# Editing an antibody Fv against a DUF5666 protein

The target is a DUF5666 domain-containing protein from Chenggangzhangella methanolivorans, possibly one domain of the full protein. Its site combines loops, short helices and neighbouring strands.

Target sequence: MRSSLKLAAFSAVIATPALAHHGWSAYDSSKAFVIEGPVVESSYSNPHGSVFLQHGGQRWEAVLAPPSRMSARGLKEEDIAVGKTVKVEGYPSNRTKNEMRVERITAGGKTVELR

Starting Fv: VH: QVQLQQSGPGLVKPSGTLSLTCAVSGASSSKFALYSWVRQSPGRGLEWIGGIYSEGETEYSPSLKSRVTMSVDQPKNQFSLHLTSVTAADTAVYYCARISNGQYYWGQGTLVTVSS VL: DIQLTQSPSSLSVSVGDRVTITCRASQAISKLLAWYQQKPGKAPKLLLYAVDKLQSGVPSRFSGSGSGTDFTLTISSLQPEDFATYYCQHEGDGYFFGGGTKVEIK

Computed backbone of the complex, before any changes:
Amino acid sequence: MRSSLKLAAFSAVIATPALAHHGWSAYDSSKAFVIEGPVVESSYSNPHGSVFLQHGGQRWEAVLAPPSRMSARGLKEEDIAVGKTVKVEGYPSNRTKNEMRVERITAGGKTVELR
Amino acid sequence: QVQLQQSGPGLVKPSGTLSLTCAVSGASSSKFALYSWVRQSPGRGLEWIGGIYSEGETEYSPSLKSRVTMSVDQPKNQFSLHLTSVTAADTAVYYCARISNGQYYWGQGTLVTVSS
Amino acid sequence: DIQLTQSPSSLSVSVGDRVTITCRASQAISKLLAWYQQKPGKAPKLLLYAVDKLQSGVPSRFSGSGSGTDFTLTISSLQPEDFATYYCQHEGDGYFFGGGTKVEIK
């Protein structure tokens, strides 16, 4: 009843870093979460918008999409103005504390896909 | 200090392809950047041609999109413009630009003349 | 699709003057409205974005306002380095520029 030594000579043809995952690979997609609350600060500018929200006693940046994508999909600057209540769903940054990238936002009575 | 250096031919024959490259120095790659091209001619003023985001998504001017392609080469920190089927109306000064971290940096411009 | 009409097309002013430049959109647009300054032989320089937000390094004498179809750039007290051409741009659908306003010394 003794475990045999297993031959560990597996080919190293595994996964290269050449996968097409620019920008989103910096965020942990296994830890999706939601922040809902009033916007503390916002920006609606290139290269991407942002809203800042309180979550768990901490200030979080929720990274949004470029203004052209947000505008085309119906998310206006007034929808994310300071004091507006928003719900953001997305993934935490692998490297930056209290930062997330938003996959979808609910604001102005609508849910907008940002990916 | 960040600098954008443009390169490419200043003379292109009608029906040919206008090709320009913009090299970025003095800045590291950013996960969020917009790389843009703008042109300026006496008859039309400033005209946005298009842009490409770090993620690879492109946006092209509706009037030019059938003739425009853009690319970014992140290892070389370069981005490029290709405009096909050019005519005299495409004669202009072409500018590249990079927007990252709230900062806008521009190339000095390249006069491209379309003439036989 | 969206057209931006700047007025005036040019103006002659003196150092110290208050300068007002307008940009009118052919239909209501978002607050994705930028203002650029351009001097001869130079690339455009961003002054303001999102209607009223100053780009880093731009003096506070520059300000912007507006919404819907009507937008304004104001220079509260013109300085010698402010003689230039000014452009508005919509950064939303279509990325259109206005025709420019040339600010010249009187």
């Amino acid at each position: 009843m003794r475990s045999s030594l297993k031959l560990a000579a597996f080919s190293a043809v595994i996964a290269t870093p050449a996968l097409a995952h620019h920008g989103w690979s910096a965020y942990d997609s296994s830890k999706a979460f939601v922040i809902e609350g009033p916007v503390v600060e916002s920006s609606y500018s290139n290269p991407h918008g942002s809203v800042f929200l309180q979550h768990g006693g901490q200030r979080w940046e929720a990274v949004l999409a470029p203004p052209s994508r947000m505008s085309a999909r119906g998310l206006k600057e007034e929808d994310i103005a300071v004091g507006k209540t928003v719900k953001v769903e997305g993934y935490p940054s692998n490297r930056t504390k209290n930062e997330m990238r938003v996959e979808r936002i609910t604001a102005g009575g609508k849910t907008v896909e940002l990916r | 200090q960040v600098q954008l250096q443009q390169s490419g031919p200043g003379l292109v024959k009608p029906s040919g392809t206008l090709s320009l490259t913009c090299a970025v120095s003095g800045a590291s790659s950013s996960k969020f950047a917009l790389y843009s091209w703008v042109r300026q001619s006496p008859g039309r003023g400033l005209e946005w041609i298009g842009g490409i985001y770090s993620e690879g998504e492109t946006e092209y001017s509706p009037s030019l999109k059938s003739r425009v392609t853009m690319s970014v080469d992140q290892p070389k920190n370069q981005f490029s413009l290709h405009l096909t089927s050019v005519t005299a109306a495409d004669t202009a000064v072409y500018y590249c630009a990079r927007i990252s971290n709230g900062q806008y940096y521009w190339g000095q411009g390249t006069l491209v003349t379309v003439s036989s | 699709d969206i057209q931006l009409t700047q007025s005036p097309s040019s103006l002659s002013v003196s150092v110290g003057d208050r300068v007002t430049i307008t940009c009118r959109a052919s239909q209501a647009i978002s607050k994705l409205l930028a203002w650029y300054q351009q001097k001869p032989g130079k690339a455009p320089k961003l002054l303001l974005y999102a209607v009223d937000k100053l780009q880093s390094g731009v003096p506070s004498r520059f300000s912007g306002s507006g919404s819907g179809t009507d937008f304004t750039l104001t220079i509260s007290s013109l300085q010698p380095e402010d003689f230039a051409t000014y452009y508005c741009q919509h950064e939303g659908d279509g990325y259109f520029f206005g025709g420019g306003t040339k600010v010249e010394i009187k």

Every structure and outcome here is a computer prediction, with no lab measurement behind it. Numbering is sequential along each chain. Binder residues are marked VH or VL, and unmarked residues belong to the target. Each variant is built on and compared with the incumbent, the best design so far.

## The heavy chain against the 44–48 loop and the 67–69 helix

The first edit is E to L at position 59 of VH, in CDR-H2, where the glutamate hydrogen-bonds to S68. Predicted binding is greatly improved, and this becomes the incumbent. The leucine only grazes S68, but VH F32 and VH Y53 now pack against P47, and VH Y53 hydrogen-bonds to N46. Shedding a charge from an acidic stretch may let the heavy chain settle against the target loop.

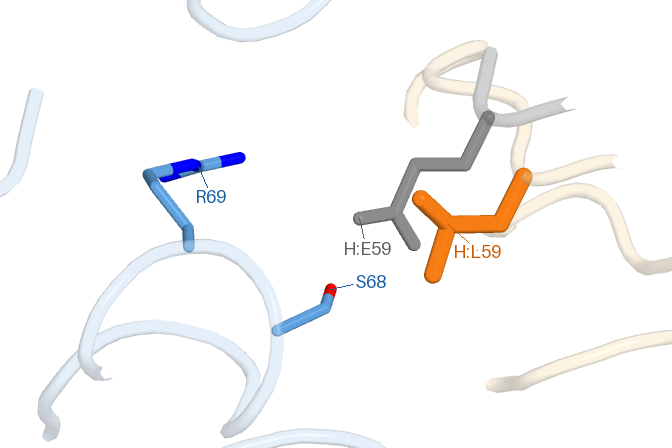
VH E to L at position 59, with the old side chain gray, the new one orange, and target S68 and R69 blue. These views use one predicted model apiece and draw its polar contacts as dashes; some don't hold up in repeat predictions, and the text doesn't count them.

Next come Y to I at position 53 and L to A at position 59, both in VH. The tyrosine bonds to N46 and lies against P47 and P66, while the leucine brushes S68. The modelled interface deteriorates sharply. No reliable pose emerges. Losing a ring suited to proline packing is a plausible cause, though the edits are not separated.

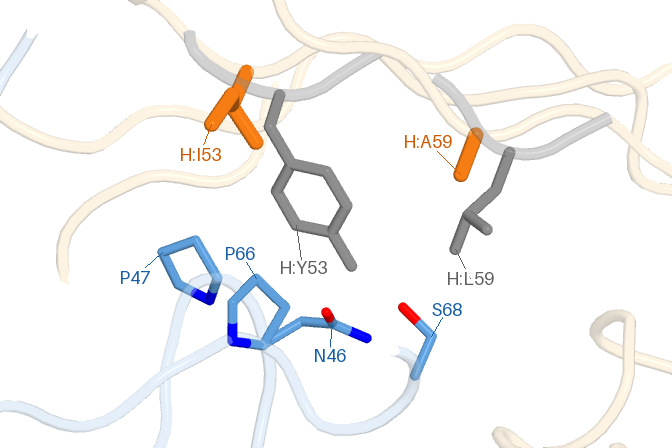
VH Y to I at position 53 and L to A at position 59, overlaid on the incumbent's pose near N46, P47, P66 and S68.

Another variant combines VH F to Y at position 32, G to E at position 56 and L to E at position 59 with VL K to H at position 31. VH F32, in CDR-H1, nestles among Y27, P47, H48, V63 and R101. The glycine has no lasting contact, the leucine skims S68, and the lysine's backbone bonds to E77. The modelled interaction gets much weaker. In a shifted pose, VH Y32 keeps only H48 and V63, and VH Y53 loses its N46 bond. New bonds to W24 and E77 apparently cannot compensate, and undoing the first edit probably contributes.

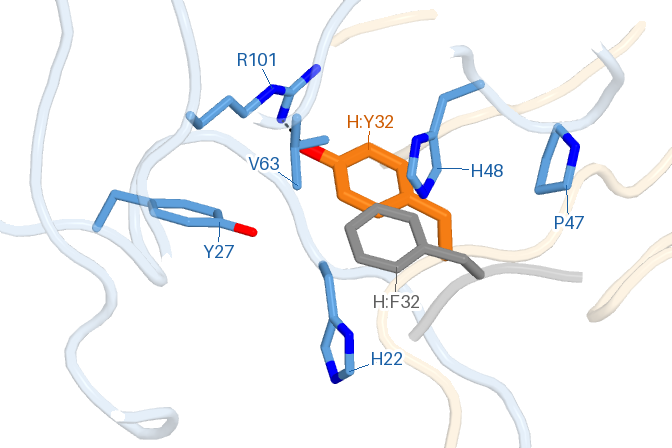
VH F to Y at position 32, with Y27, P47, H48, V63 and R101.

VH then takes F to S at position 32 and E to W at position 55. The phenylalanine fills the same pocket, and the glutamate binds G23's backbone and forms a salt bridge with R101. The pair is predicted to impair binding severely. The pose moves and both replacements pack only on H48, suggesting that serine is too small, that the lost charge matters, or both.

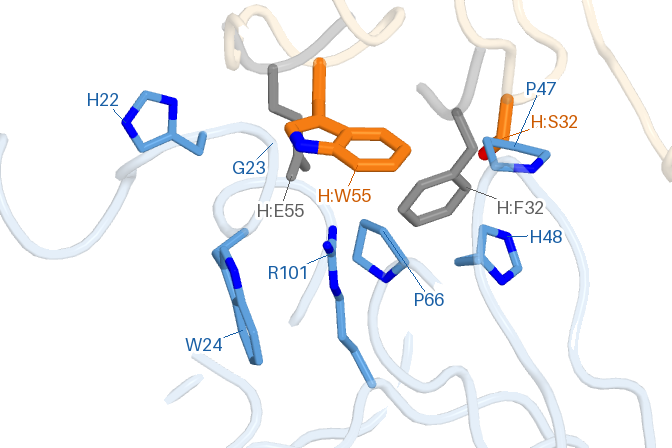
VH F to S at position 32 and E to W at position 55, with G23, P47, H48 and R101.

## The CDR3 loops and the E77 edge

In CDR-H3, S to Y at position 100 of VH replaces a serine with no steady target contact. Predicted binding is greatly reduced. The model cannot place the Fv confidently, perhaps because a bulky ring distorts this short loop.

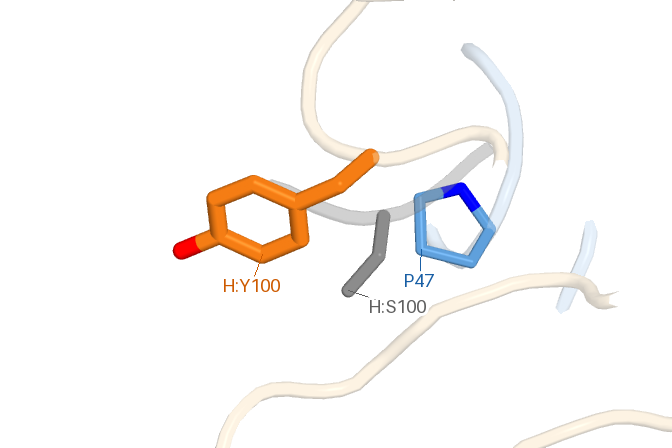
VH S to Y at position 100, near P47.

E to T at position 91 of VL, in CDR-L3, changes a residue whose backbone bonds to N46. The modelled interaction gets weaker. Threonine keeps that bond, so the contacts leave the loss unexplained.

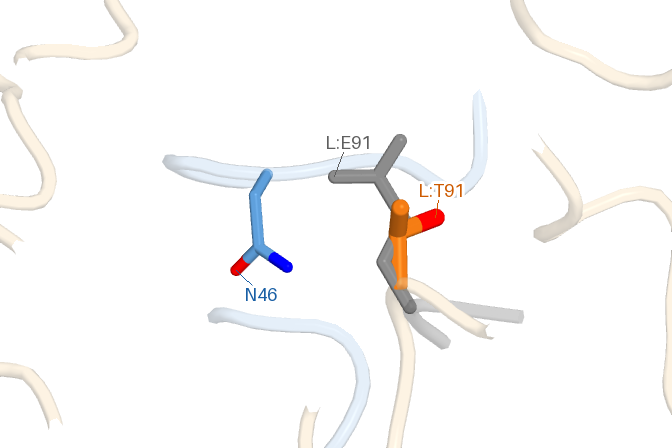
VL E to T at position 91, beside N46.

K to H at position 31 of VL, in CDR-L1, now appears alone, at the residue whose backbone bonds to E77. It is predicted to weaken binding. The bond survives, but the pose shifts and VL Y95 comes off N46. Mostly neutral histidine may suit this acidic neighbour less well than lysine.

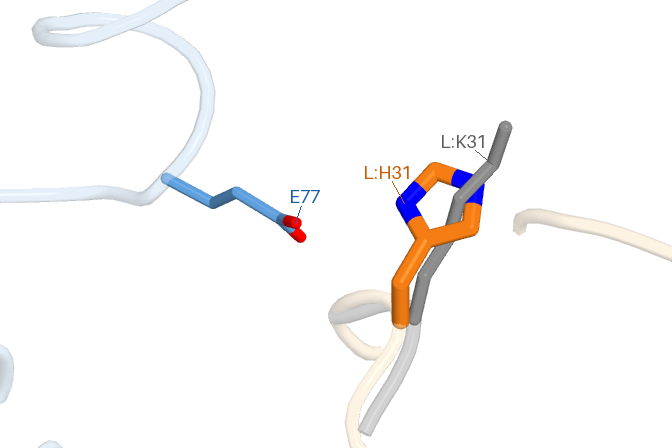
VL K to H at position 31 beside E77, with the old binder overlaid on the new pose.

The following variant has VH E to N at position 57 and I to H at position 99, plus VL S to D at position 30 and D to T at position 93. The glutamate pairs with R69, the isoleucine grazes N46 and P47, the serine grazes E77, and the aspartate bonds to S71. The modelled interface deteriorates badly. There is no trustworthy pose to inspect, but removing the salt bridge and putting an acid near E77 are both suspects.

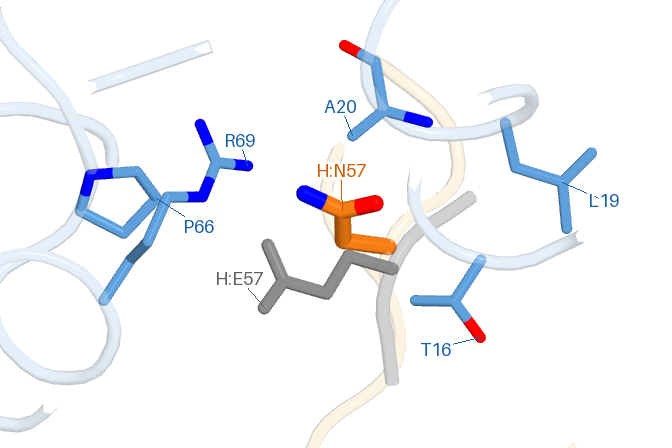
VH E to N at position 57, overlaid on the incumbent's pose near P66 and R69.

In VL, S to K at position 30 accompanies D to S at position 93, again changing the light touch on E77 and the bond to S71. Predicted binding is sharply reduced. The lysine only skims E77 and E78, and the new serine only skims S68. VL K31 loses its E77 bond and VL L32 leaves P67, so the light chain seems less well seated.

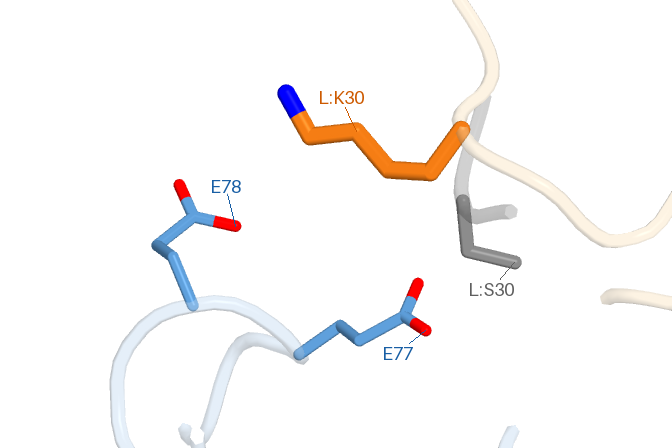
VL S to K at position 30, with E77 and E78.

N to E at position 101 of VH comes with D to Y at position 93 of VL. The asparagine has no steady partner, and the aspartate bonds to S71. The modelled interface improves, and both edits enter the incumbent. VL Y93 packs against S71, VH E101 brushes P47, and VH Y53 adds packing on N46. Broader packing may explain the gain, but neither edit can claim it alone.

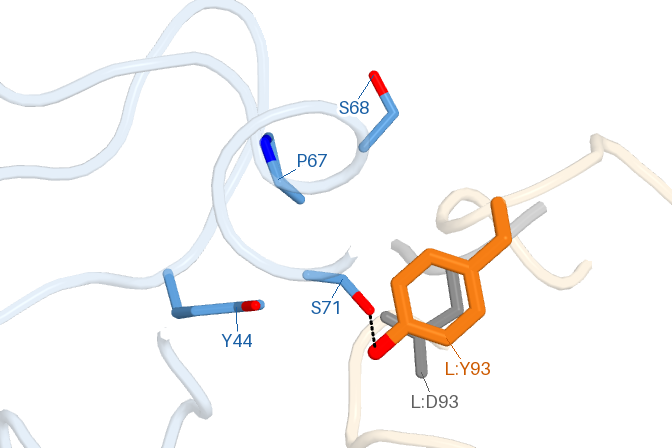
VL D to Y at position 93, with Y44, P67, S68 and S71.

## Around N46, P47 and Y44

I to T at position 99 of VH alters a side chain just within reach of N46 and P47. Predicted binding is essentially unchanged, so the incumbent stays. Threonine packs on N46, VH K31 pairs with E99, and VH E101 bonds to H48. Extra contacts evidently need not improve the prediction.

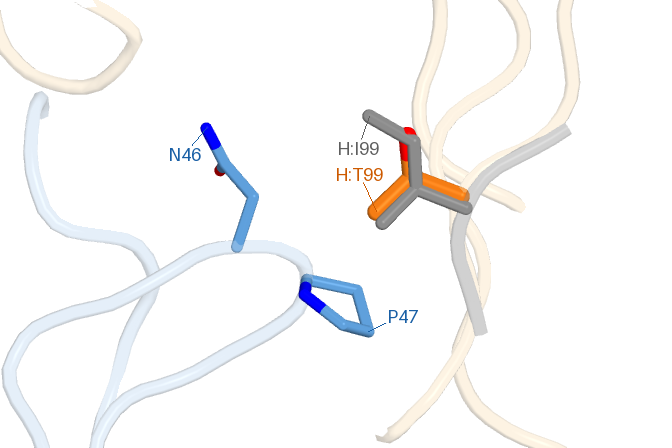
VH I to T at position 99, with N46 and P47.

D to N at position 52 of VL changes a CDR-L2 residue without a steady target contact. The modelled interaction holds about level, and the edit is not kept. Asparagine finds no partner either, although the pose shifts and some contacts are traded elsewhere.

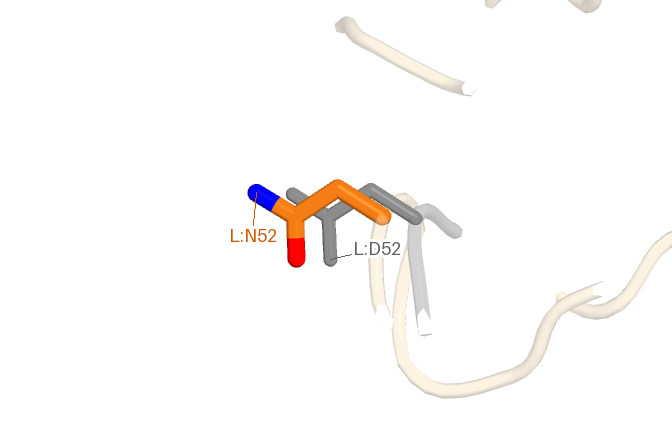
VL D to N at position 52, with no target residue close enough to draw.

VH F to Y at position 32, Y to H at position 53 and I to T at position 99 are combined with VL Y to S at position 93. The old residues respectively fill the H48 pocket, cover N46, P47 and P66, graze N46 and P47, and pack on S71. Together the edits are predicted to weaken binding greatly. The pose shifts: VH Y32 loses V63 and R101, VH H53 retains only P66, and VL S93 has no steady contact. Since threonine is tolerated alone, the aromatic replacements are likelier causes.

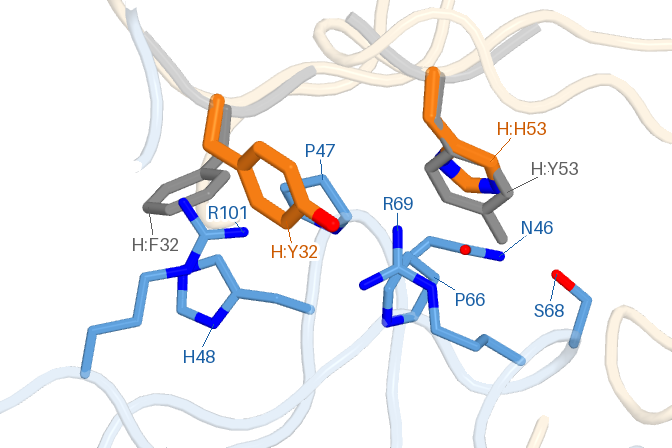
VH F to Y at position 32 and Y to H at position 53 near N46, P47, H48 and P66, with the old binder overlaid on the new pose.

F to D at position 32 and E to T at position 55 of VH replace the ring against P47, H48, V63 and R101 and the acid paired with R101. The modelled interaction gets far weaker. No dependable pose results. Burying a charge where a ring packed is probably costly, as may be losing the salt bridge.

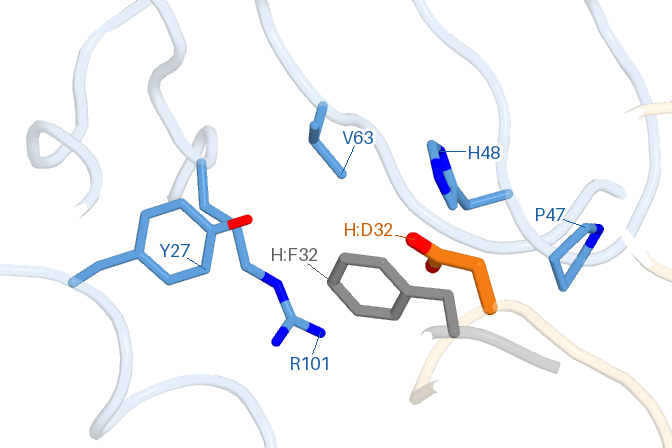
VH F to D at position 32, overlaid on the incumbent's pose near Y27, P47, H48, V63 and R101.

L to D at position 32 of VL changes the CDR-L1 leucine resting on Y44, S45 and P67. This is predicted to impair binding heavily. The Fv adopts a different pose, with the aspartate just reaching E113. The tyrosine and proline patch appears to need a nonpolar partner.

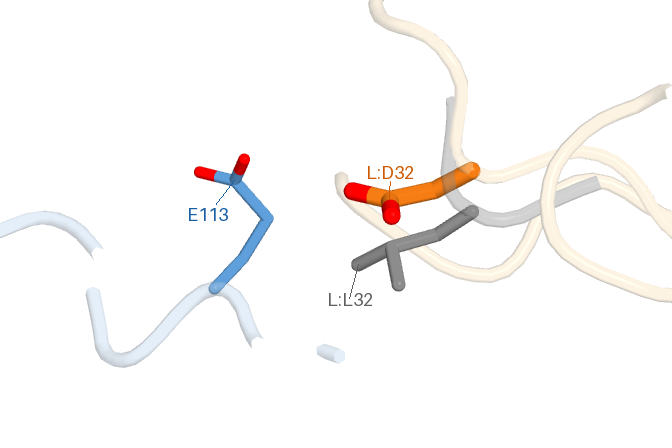
VL L to D at position 32 near E113, with the old binder overlaid on the new pose.

## The flanks at E77 and Y27

K to R at position 31 of VL replaces a lysine that now only brushes E77. Predicted binding is about unchanged, and the incumbent stands. The arginine's backbone bonds to E77, while VH Y53 loses some N46 packing. Retaining the positive charge may explain why arginine fares better than histidine.

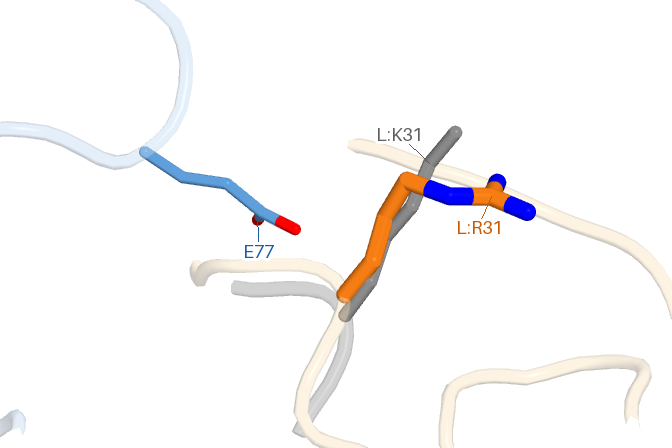
VL K to R at position 31, beside E77.

That edit returns with VH A to V at position 33, I to T at position 99 and Y to Q at position 104. The lysine grazes E77, the alanine P47, and the isoleucine N46 and P47, while the tyrosine has no steady contact. The combination is predicted to strengthen binding, and all four edits are kept. VL R31 packs on E77, and VH K31 engages Y27 and E99, although some contacts with S45 and N46 disappear. The new VH side chains hardly meet the target, so their effect may be indirect. The arginine and threonine are each neutral alone, which points to the other edits or to the combination.

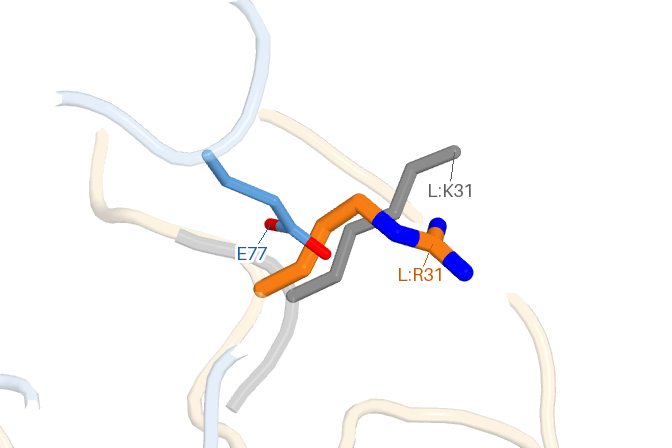
VL K to R at position 31, with target E77.

## What the site asks of a binder

This last incumbent is the best design overall, with a confidently modelled interface and far better predicted binding than the start.

Final Fv: VH: QVQLQQSGPGLVKPSGTLSLTCAVSGASSSKFVLYSWVRQSPGRGLEWIGGIYSEGETLYSPSLKSRVTMSVDQPKNQFSLHLTSVTAADTAVYYCARTSEGQQYWGQGTLVTVSS VL: DIQLTQSPSSLSVSVGDRVTITCRASQAISRLLAWYQQKPGKAPKLLLYAVDKLQSGVPSRFSGSGSGTDFTLTISSLQPEDFATYYCQHEGYGYFFGGGTKVEIK

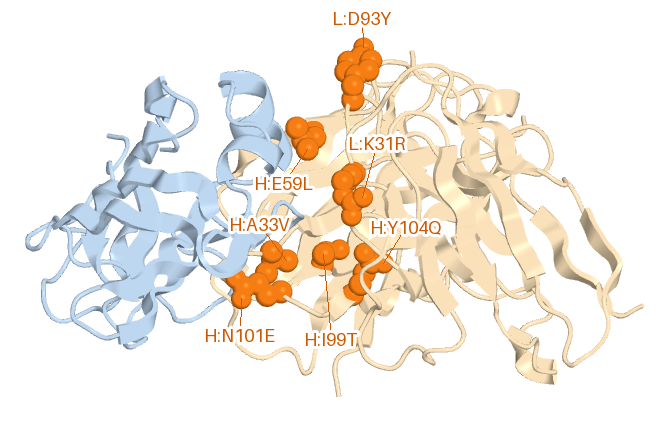
The final complex, with the target pale blue, the binder pale orange and the changed side chains as orange spheres.

The predictions favor aromatic packing around P47: VH F32 in the pocket with Y27, H48, V63 and R101, and VH Y53 against P47 and P66, bonding to N46. They also favor acidic VH E55 and VH E57 opposite R101 and R69. These positions are only ever edited alongside others, so their individual importance is inferred.

Single edits give firmer support for leucine at VH 59 beside S68, leucine at VL 32 on Y44 and P67, and lysine or arginine at VL 31 near E77. VL Y93 and VH E101 are favored as a pair. The predictions argue against an acid at VH 59 or VL 32, a bulky ring at VH 100, threonine at VL 91, and trading the central aromatic packing for polar side chains.